The starting design was a nanobody against the bacterial sulfurtransferase TusA.

Target sequence: MSYSVKKVLDLRGVECPMNIIIAKKELEKLSRGDVVKIIVDFPAAKEDVPRSLQRDGHKILSITDLRDFTEIFVQV

Starting nanobody: QVQLVESGGGLVQAEGSLRLSCLVSGDTISDNTIGWYRQAPGKQREFVARIVDDILIQYADSVRGRFTISKDNSKKTLYLQMGSLQPEDTAVYYCRLISNREYWGQGTQVTVSS

In silico complex, binder last:
């Protein structure tokens, strides 16, 4: 349930495709095994961001929908 | 230990200018998200401006065109240049760093008189 997070990417207010672009660039700077918490609020982002990161070979650890935003935990 | 210390607040007349600084110790600001929030009396804390991982600068609509956010990574200092200040900009301004977790400063008071 709780992860040791290397980095938090707060992408609320960032629309596609910039949210995906930023997420991919920041994950490229990290080491395999690092855990990143990504926060998004646009409806499309909660589906598109994890799908795109998974396509790049990152592991989606969890996706949690909260009232006003979604938290996505990703392992590089 | 990560610390954020804001400075540069004060009393200024409407249409005036003010520059805020936020010194970060215990972490870097170059690969992180860092920004400014503010809280007016009796209101919720609101977003003002931020720099997302050296890639994107975002502003709240209410300050766009009047405020300019910038930073100096080597000095670990974030800046907010505030121009065309109005009484409704009166608030405590907070620095926020997002790295492995969220960190906040103690805030600096900005008061704009008419």
């Amino acid at each position: 349930m709780s992860y040791s997070v290397k980095k938090v990417l707060d992408l609320r207010g960032v629309e596609c495709p910039m949210n995906i672009i930023i997420a991919k660039k920041e994950l490229e700077k990290l080491s395999r095994g690092d855990v990143v918490k990504i926060i998004v609020d646009f409806p499309a982002a909660k589906e598109d961001v994890p799908r795109s990161l998974q396509r790049d070979g990152h592991k989606i650890l969890s996706i949690t929908d909260l009232r006003d935003f979604t938290e996505i935990f990703v392992q590089v | 230990q990560v610390q954020l210390v804001e400075s540069g607040g004060g009393l200024v007349q409407a249409e005036g200018s003010l520059r805020l600084s936020c010194l970060v110790s215990g972490d870097t600001i170059s690969d992180n998200t860092i920004g400014w929030y503010r809280q007016a009396p009796g209101k919720q804390r609101e977003f003002v401006a931020r720099i997302v991982d050296d890639i994107l600068i975002q502003y709240a609509d209410s300050v766009r065109g009047r405020f300019t956010i910038s930073k100096d990574n080597s000095k670990k200092t974030l800046y907010l240049q505030m121009g065309s200040l109005q009484p409704e900009d009166t608030a405590v301004y907070y620095c926020r760093l997002i790295s492995n977790r969220e960190y906040w400063g103690q805030g600096t008071q900005v008061t704009v008189s008419s």

Numbering is sequential along each chain, without an antibody scheme. Structures and outcomes were all computed, and nothing was measured in a lab.

The nanobody's CDR3 lay along the target strand carrying V8 and D10, with its S99 bonded backbone to backbone with target V8. CDR2 covered target loop residues R12 to V14 and helix residues I22, K25 and E26, while CDR1 reached target K7 and K29. Binder R50 and R96 both formed salt bridges with target D10.

## Step 1: I55->R

Binder I55 packed against target I22 and K25. The predicted binding call for I55->R was weakened relative to the running best, still the starting design. No reliable pose emerged to explain why.

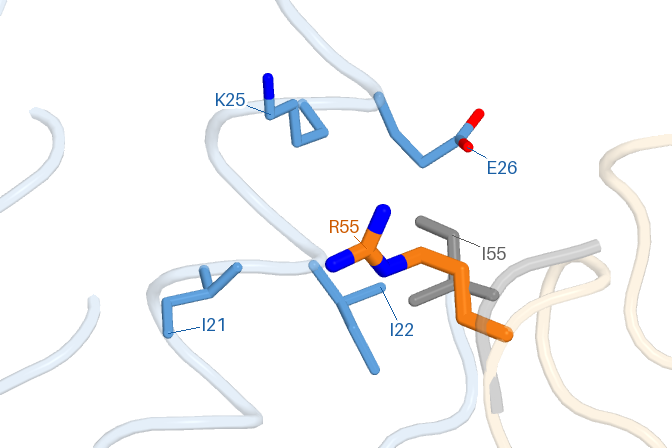
I55->R near target I22, K25 and E26, with the old side chain gray, the new one orange and target residues blue. Here and below, any dashes link polar atoms that lie close in one sampled model; the discussion ignores those that don't recur across predictions.

## Step 2: D31->W + S99->E

Binder D31 made a backbone hydrogen bond to target K7 and a salt bridge with K29, and S99 paired with target V8. Predicted affinity was compromised. The pose was uncertain, and neither mutation could be singled out.

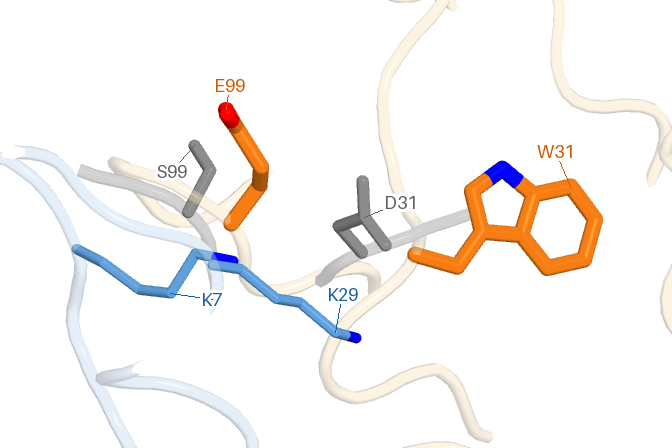
D31->W + S99->E with target K7 and K29.

## Step 3: D31->T + I98->H

Binder D31 held target K7 and K29, while I98 rested on target V8 and D10. Versus the running best, this pair was predicted to bind far worse. It could not be placed reliably, though polar histidine may have suited V8 poorly.

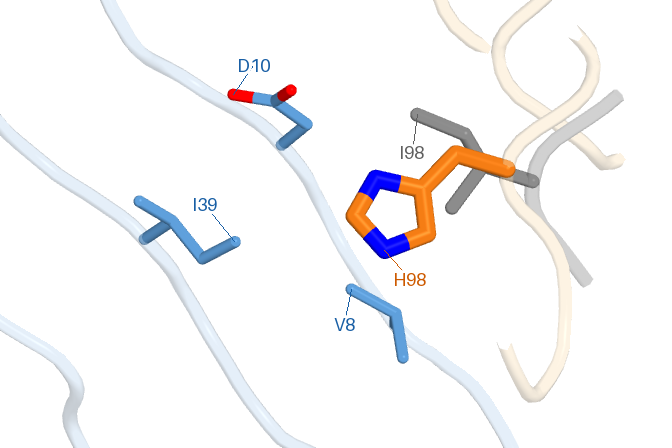
I98->H with target V8, D10 and I39.

## Step 4: D31->Y + N100->F

Binder D31 bridged to target K29, and N100 only grazed target V5 through V8. The two aromatics were predicted to reduce affinity. No dependable pose showed the cause.

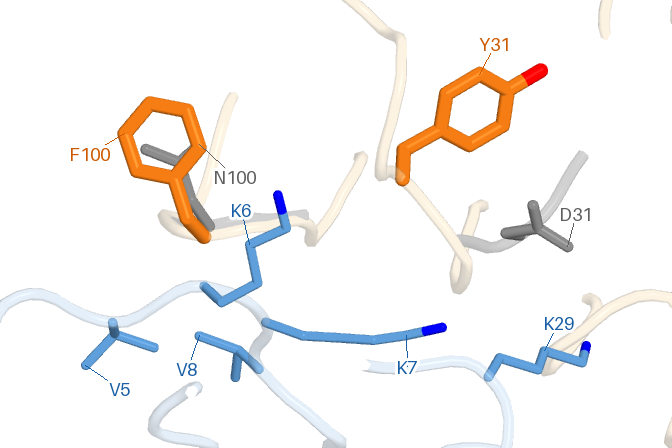
D31->Y + N100->F laid onto the earlier pose, with target V5 through V8 and K29.

## Step 5: D53->E + I55->R

Binder D53 bridged to target K7 and lay against the like-charged E26, while I55 covered target I22 and K25. The modelled grip was far tighter than before, and this became the running best.

E53 kept its contacts and added packing on target L9 and I22. R55 still covered I22 and K25, and binder N32 gained a hydrogen bond to target K7. Since I55->R alone had hurt, the gain depended on E53, perhaps through its longer reach, though the two may have cooperated.

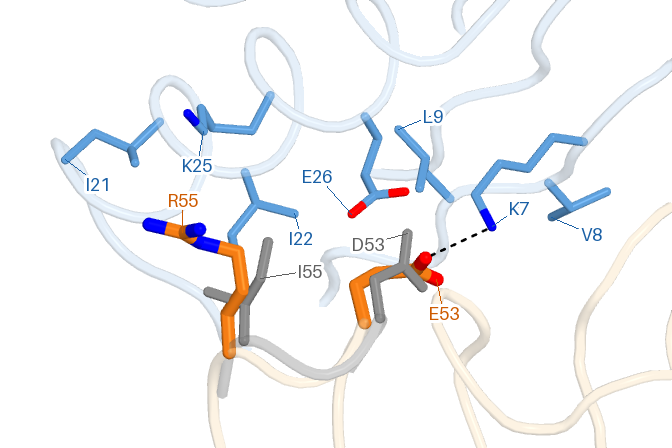
D53->E + I55->R with target K7, L9, I22, K25 and E26.

## Step 6: D31->Y + R55->I

Binder D31 contacted target K7 and K29 near E26, and R55 lay on target I22 and K25. Predicted binding strength shrank. I55 made the same contacts as R55, and Y31 kept the backbone bond but only packed on K29. The lost salt bridge or the ring's bulk may have mattered, as may losing arginine.

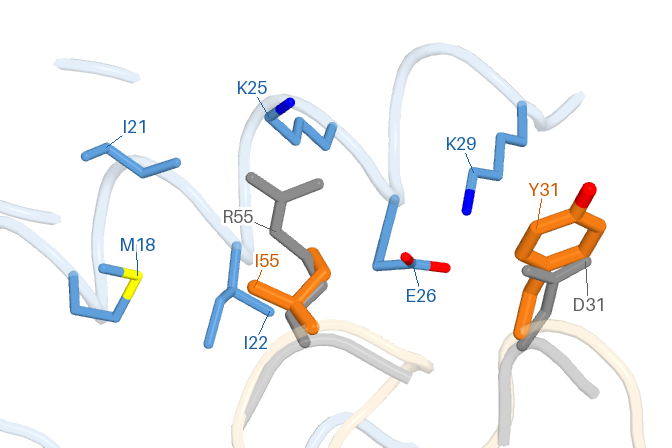
D31->Y + R55->I with target I22, K25, E26 and K29.

## Step 7: D31->N + L56->P

Binder D31 paired with target K29, and L56 packed on target V14. The computed call was greatly weakened binding. There was no trustworthy pose, but proline's rigid backbone could have distorted CDR2.

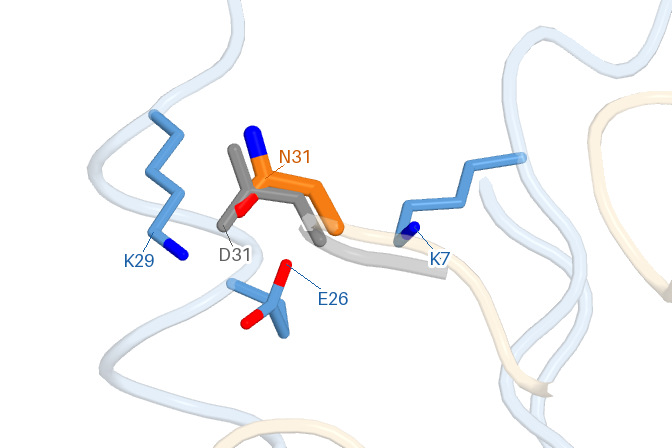
D31->N laid onto the earlier pose, with target K7, E26 and K29.

## Step 8: D31->Q + E53->Q + I98->K

Binder D31 and E53 bridged to target K29 and K7, and I98 touched target V8 and D10. Predicted affinity was severely compromised, and the pose was unresolved. Removing two acids and adding a lysine near a lysine-rich surface may have been too large a charge shift.

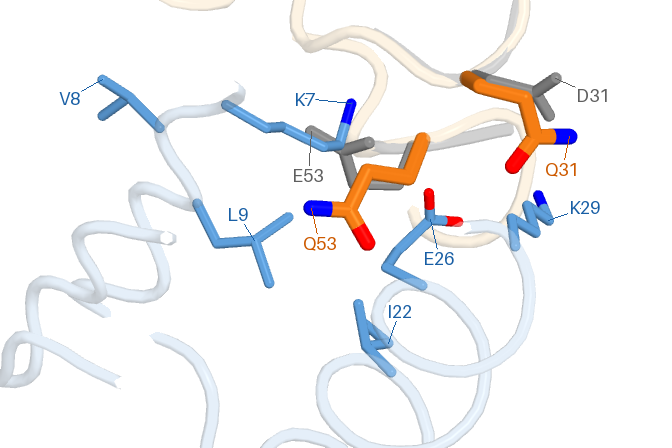
D31->Q + E53->Q laid onto the earlier pose, with target K7, E26 and K29.

## Step 9: I98->V

Binder I98 packed on target V8 and D10. Versus the running best, I98->V was predicted to bind better, and it was carried forward. V98 packed on V8 alone. Being one carbon smaller, it perhaps fitted the strand more comfortably while staying hydrophobic.

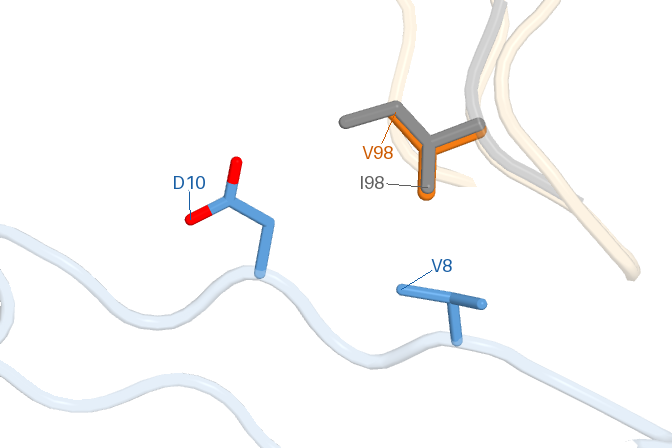
I98->V with target V8 and D10.

## Step 10: R50->W + V52->I + R55->K

Binder R50 bridged to target D10 and hydrogen-bonded to the backbone of D10 and R12. V52 skimmed target D10, L11 and I22, and R55 covered target I22 and K25. The trio was predicted to reduce affinity sharply. No pose was reliable, but R50 was the likeliest loss, since tryptophan cannot reproduce that polar network.

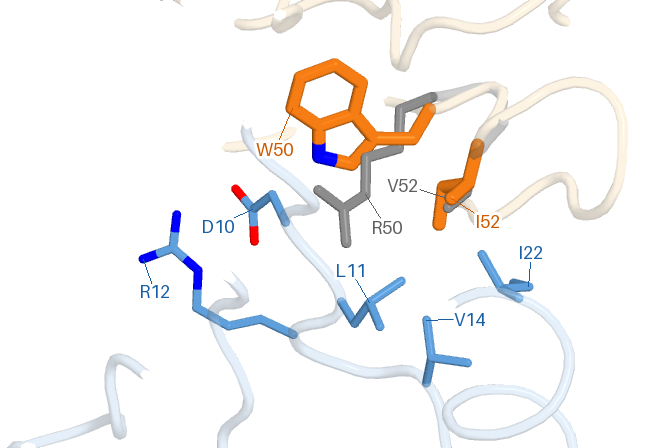
R50->W + V52->I laid onto the earlier pose, with target D10, L11, R12 and I22.

## Step 11: R55->S + Q58->E

Binder R55 packed on target I22 and the like-charged K25, and Q58 hydrogen-bonded to the target G13 backbone. The modelled grip was looser than before.

S55 kept I22 and hydrogen-bonded to K25, but E58 lost the G13 bond, plausibly because glutamate lacks glutamine's donor group. Binder R50's salt bridge and L56's packing on target V14 also disappeared.

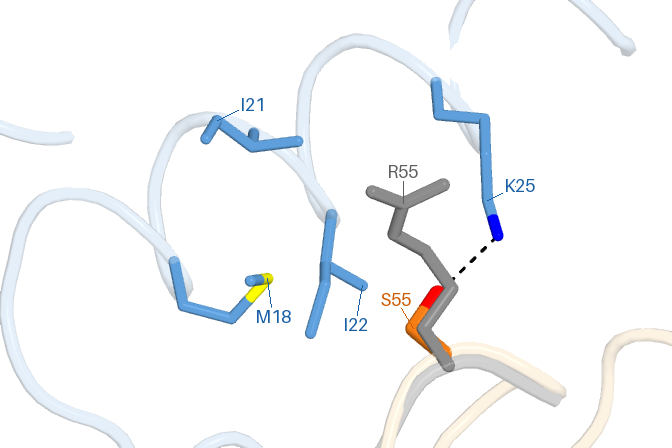
R55->S with target M18, I22 and K25.

## Step 12: N100->V

Binder N100 brushed target V5 through V8. For N100->V, predicted binding strength shrank. V100 brushed the same residues, so contacts did not explain the loss. Asparagine may have suited the loop's shape better.

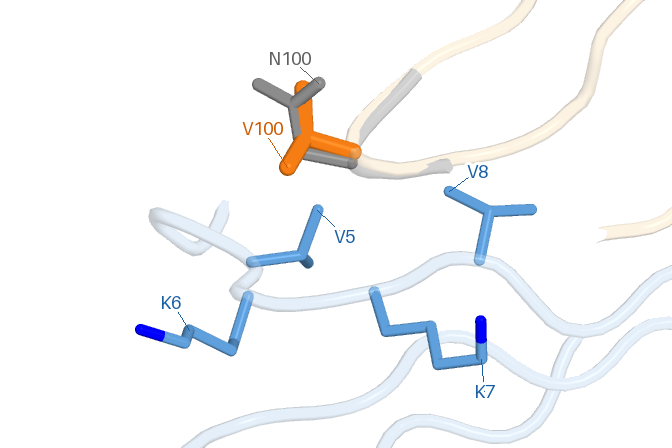
N100->V with target V5 through V8.

## Step 13: D31->L + N32->S + L56->N

Binder D31 and N32 both hydrogen-bonded to target K7, D31 also bridged to K29, and L56 covered target V14 and M18. The predicted call was much weaker binding. Without a credible pose, the effects could not be separated, though polar asparagine seemed a poor match for V14 and M18.

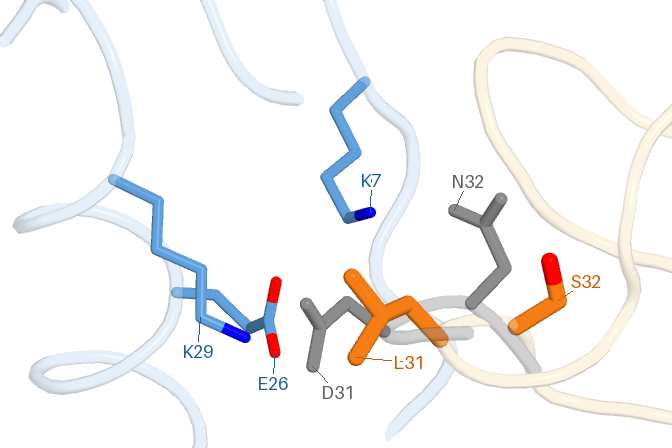
D31->L + N32->S with target K7, E26 and K29.

## Step 14: R55->D + V98->I + S99->Q

Binder R55 lay on target I22 and K25, while V98 and S99 engaged target V8. Computed affinity was compromised.

D55 gained a salt bridge with K25 but sat near target E26, a possible repulsion. I98 touched target D10 again, Q99 kept the backbone bond, and binder N32 lost target K7. Restoring isoleucine may have undone step 9's gain.

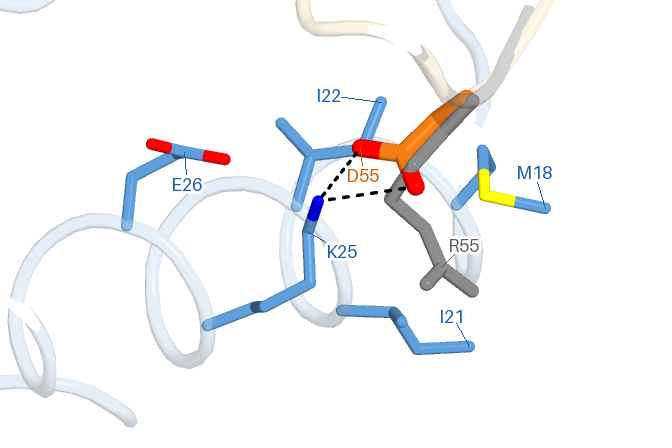
R55->D with target I22, K25 and E26.

## Step 15: R55->Q + L56->R

Binder R55 and L56 covered target I22, K25, V14 and M18. Versus the running best, the pair was predicted to bind far worse. The pose was uncertain, but a charge on the hydrophobic V14 and M18 patch could have been costly.

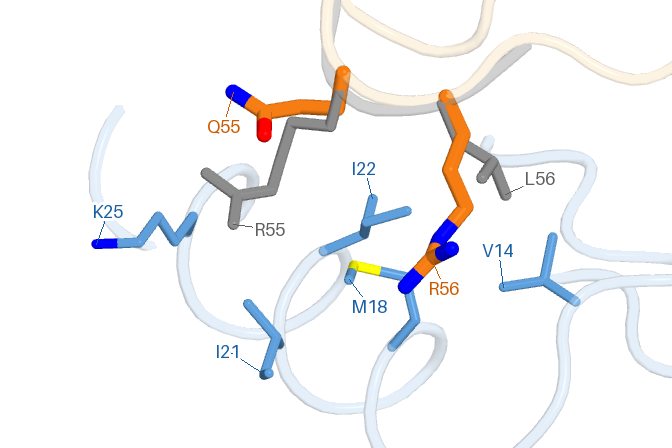
R55->Q + L56->R laid onto the earlier pose, with target V14, M18, I22 and K25.

## Step 16: V98->I + N100->L

Binder V98 packed on target V8, which N100 barely reached. These mutations were predicted to reduce affinity greatly, and no firm pose resulted. This agreed with steps 9 and 12, which favored valine at 98 and asparagine at 100.

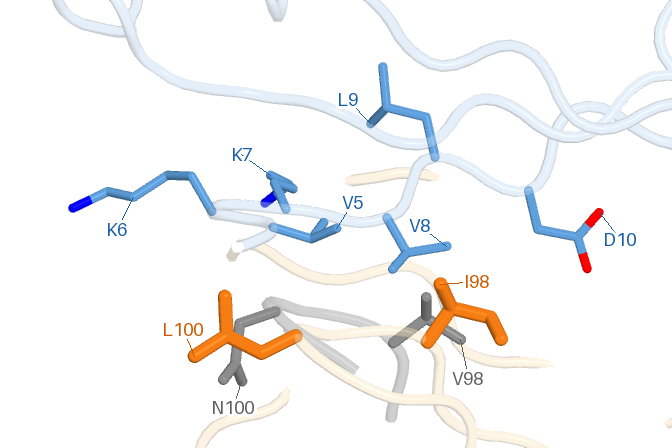
V98->I + N100->L with target V5 through D10.

## Step 17: E53->L + Q58->M + R96->H

Binder E53 bridged to target K7 and packed on L9, I22 and E26. Q58 bonded to target G13, and R96 bridged to target D10 near the like-charged R12. The modelled grip was tighter than before, giving a new running best.

L53 packed on L9 and E26, M58 packed on G13 and V14, and H96 hardly reached D10. Binder V98 now touched D10, E102 lay near it, and N32 lost K7. Hydrophobic packing and relief of repulsion at E26 and R12 may have outweighed the lost polar bonds, but no mutation was isolated.

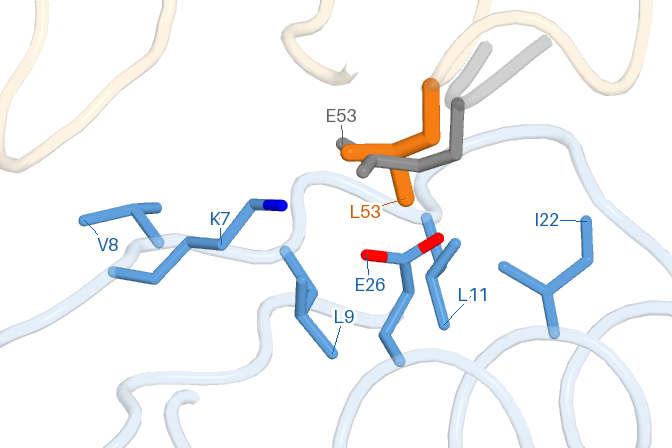
E53->L with target K7, L9, I22 and E26.

## Step 18: R50->G + L53->H + R101->I

Binder R50 held target D10 and R12, L53 packed on target L9 and E26, and R101 grazed target V8. Predicted binding strength shrank drastically. No pose was dependable, but as in step 10, losing R50 was the main suspect.

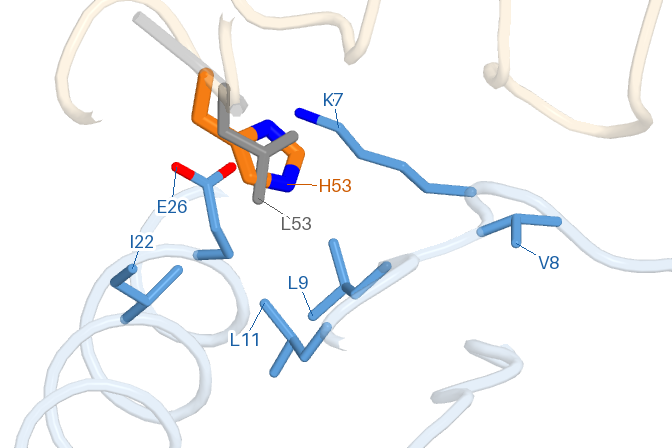
L53->H laid onto the earlier pose, with target L9, I22 and E26.

## Step 19: D31->G + V52->L

Binder D31 bonded to target K7 and K29, while V52 scarcely met target D10 and L11. The predicted call was improved binding, and both mutations were kept.

G31 retained the backbone bond to K7 without the salt bridge, and L52 packed on L11. Leucine may have filled a gap, or glycine may have eased CDR1's fit.

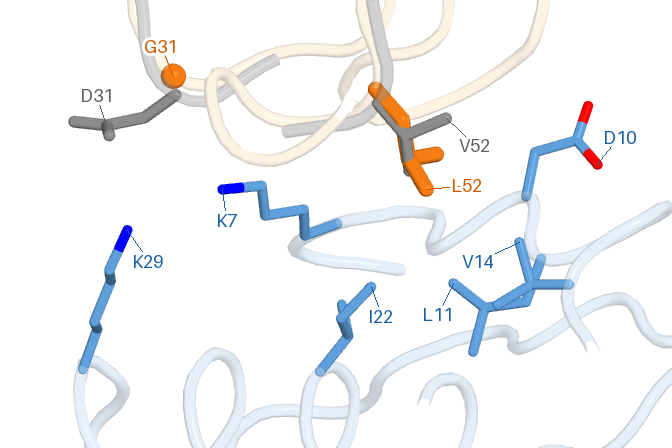
D31->G + V52->L with target K7, D10, L11 and K29.

## The final design

Step 19 gave the overall best design, with a confidently modelled interface and far better predicted binding than the start. It carried D31->G + V52->L + D53->L + I55->R + Q58->M + R96->H + I98->V.

Final nanobody: QVQLVESGGGLVQAEGSLRLSCLVSGDTISGNTIGWYRQAPGKQREFVARILLDRLIMYADSVRGRFTISKDNSKKTLYLQMGSLQPEDTAVYYCHLVSNREYWGQGTQVTVSS

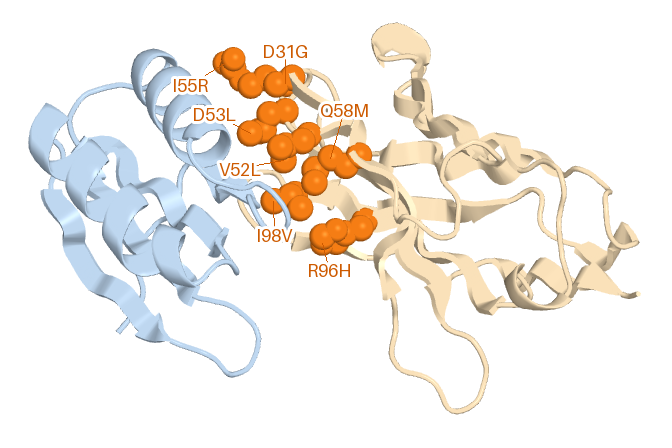
The final complex, with the target pale blue, the binder pale orange and side chains differing from the start as orange spheres.

The predictions favored a polar anchor with hydrophobic packing around it. Binder R50 held target D10 and the R12 backbone, while backbone bonds from positions 31 and 99 held target K7 and V8. Leucines at 52, 53 and 56 covered target L11, L9 and I22, methionine at 58 covered G13 and V14, and a small valine at 98 suited V8. Arginine at 55, unfavorable alone, ended up packing on target I22 and K25 and bridging to E26. Salt bridges to target K7 and K29 were dispensable.

The predictions argued against hydrophobic residues at 100 and, from combined mutations only, against replacing R50, putting proline or polar groups at 56 or 98's polar alternatives histidine and lysine against V8, and adding bulk at 31.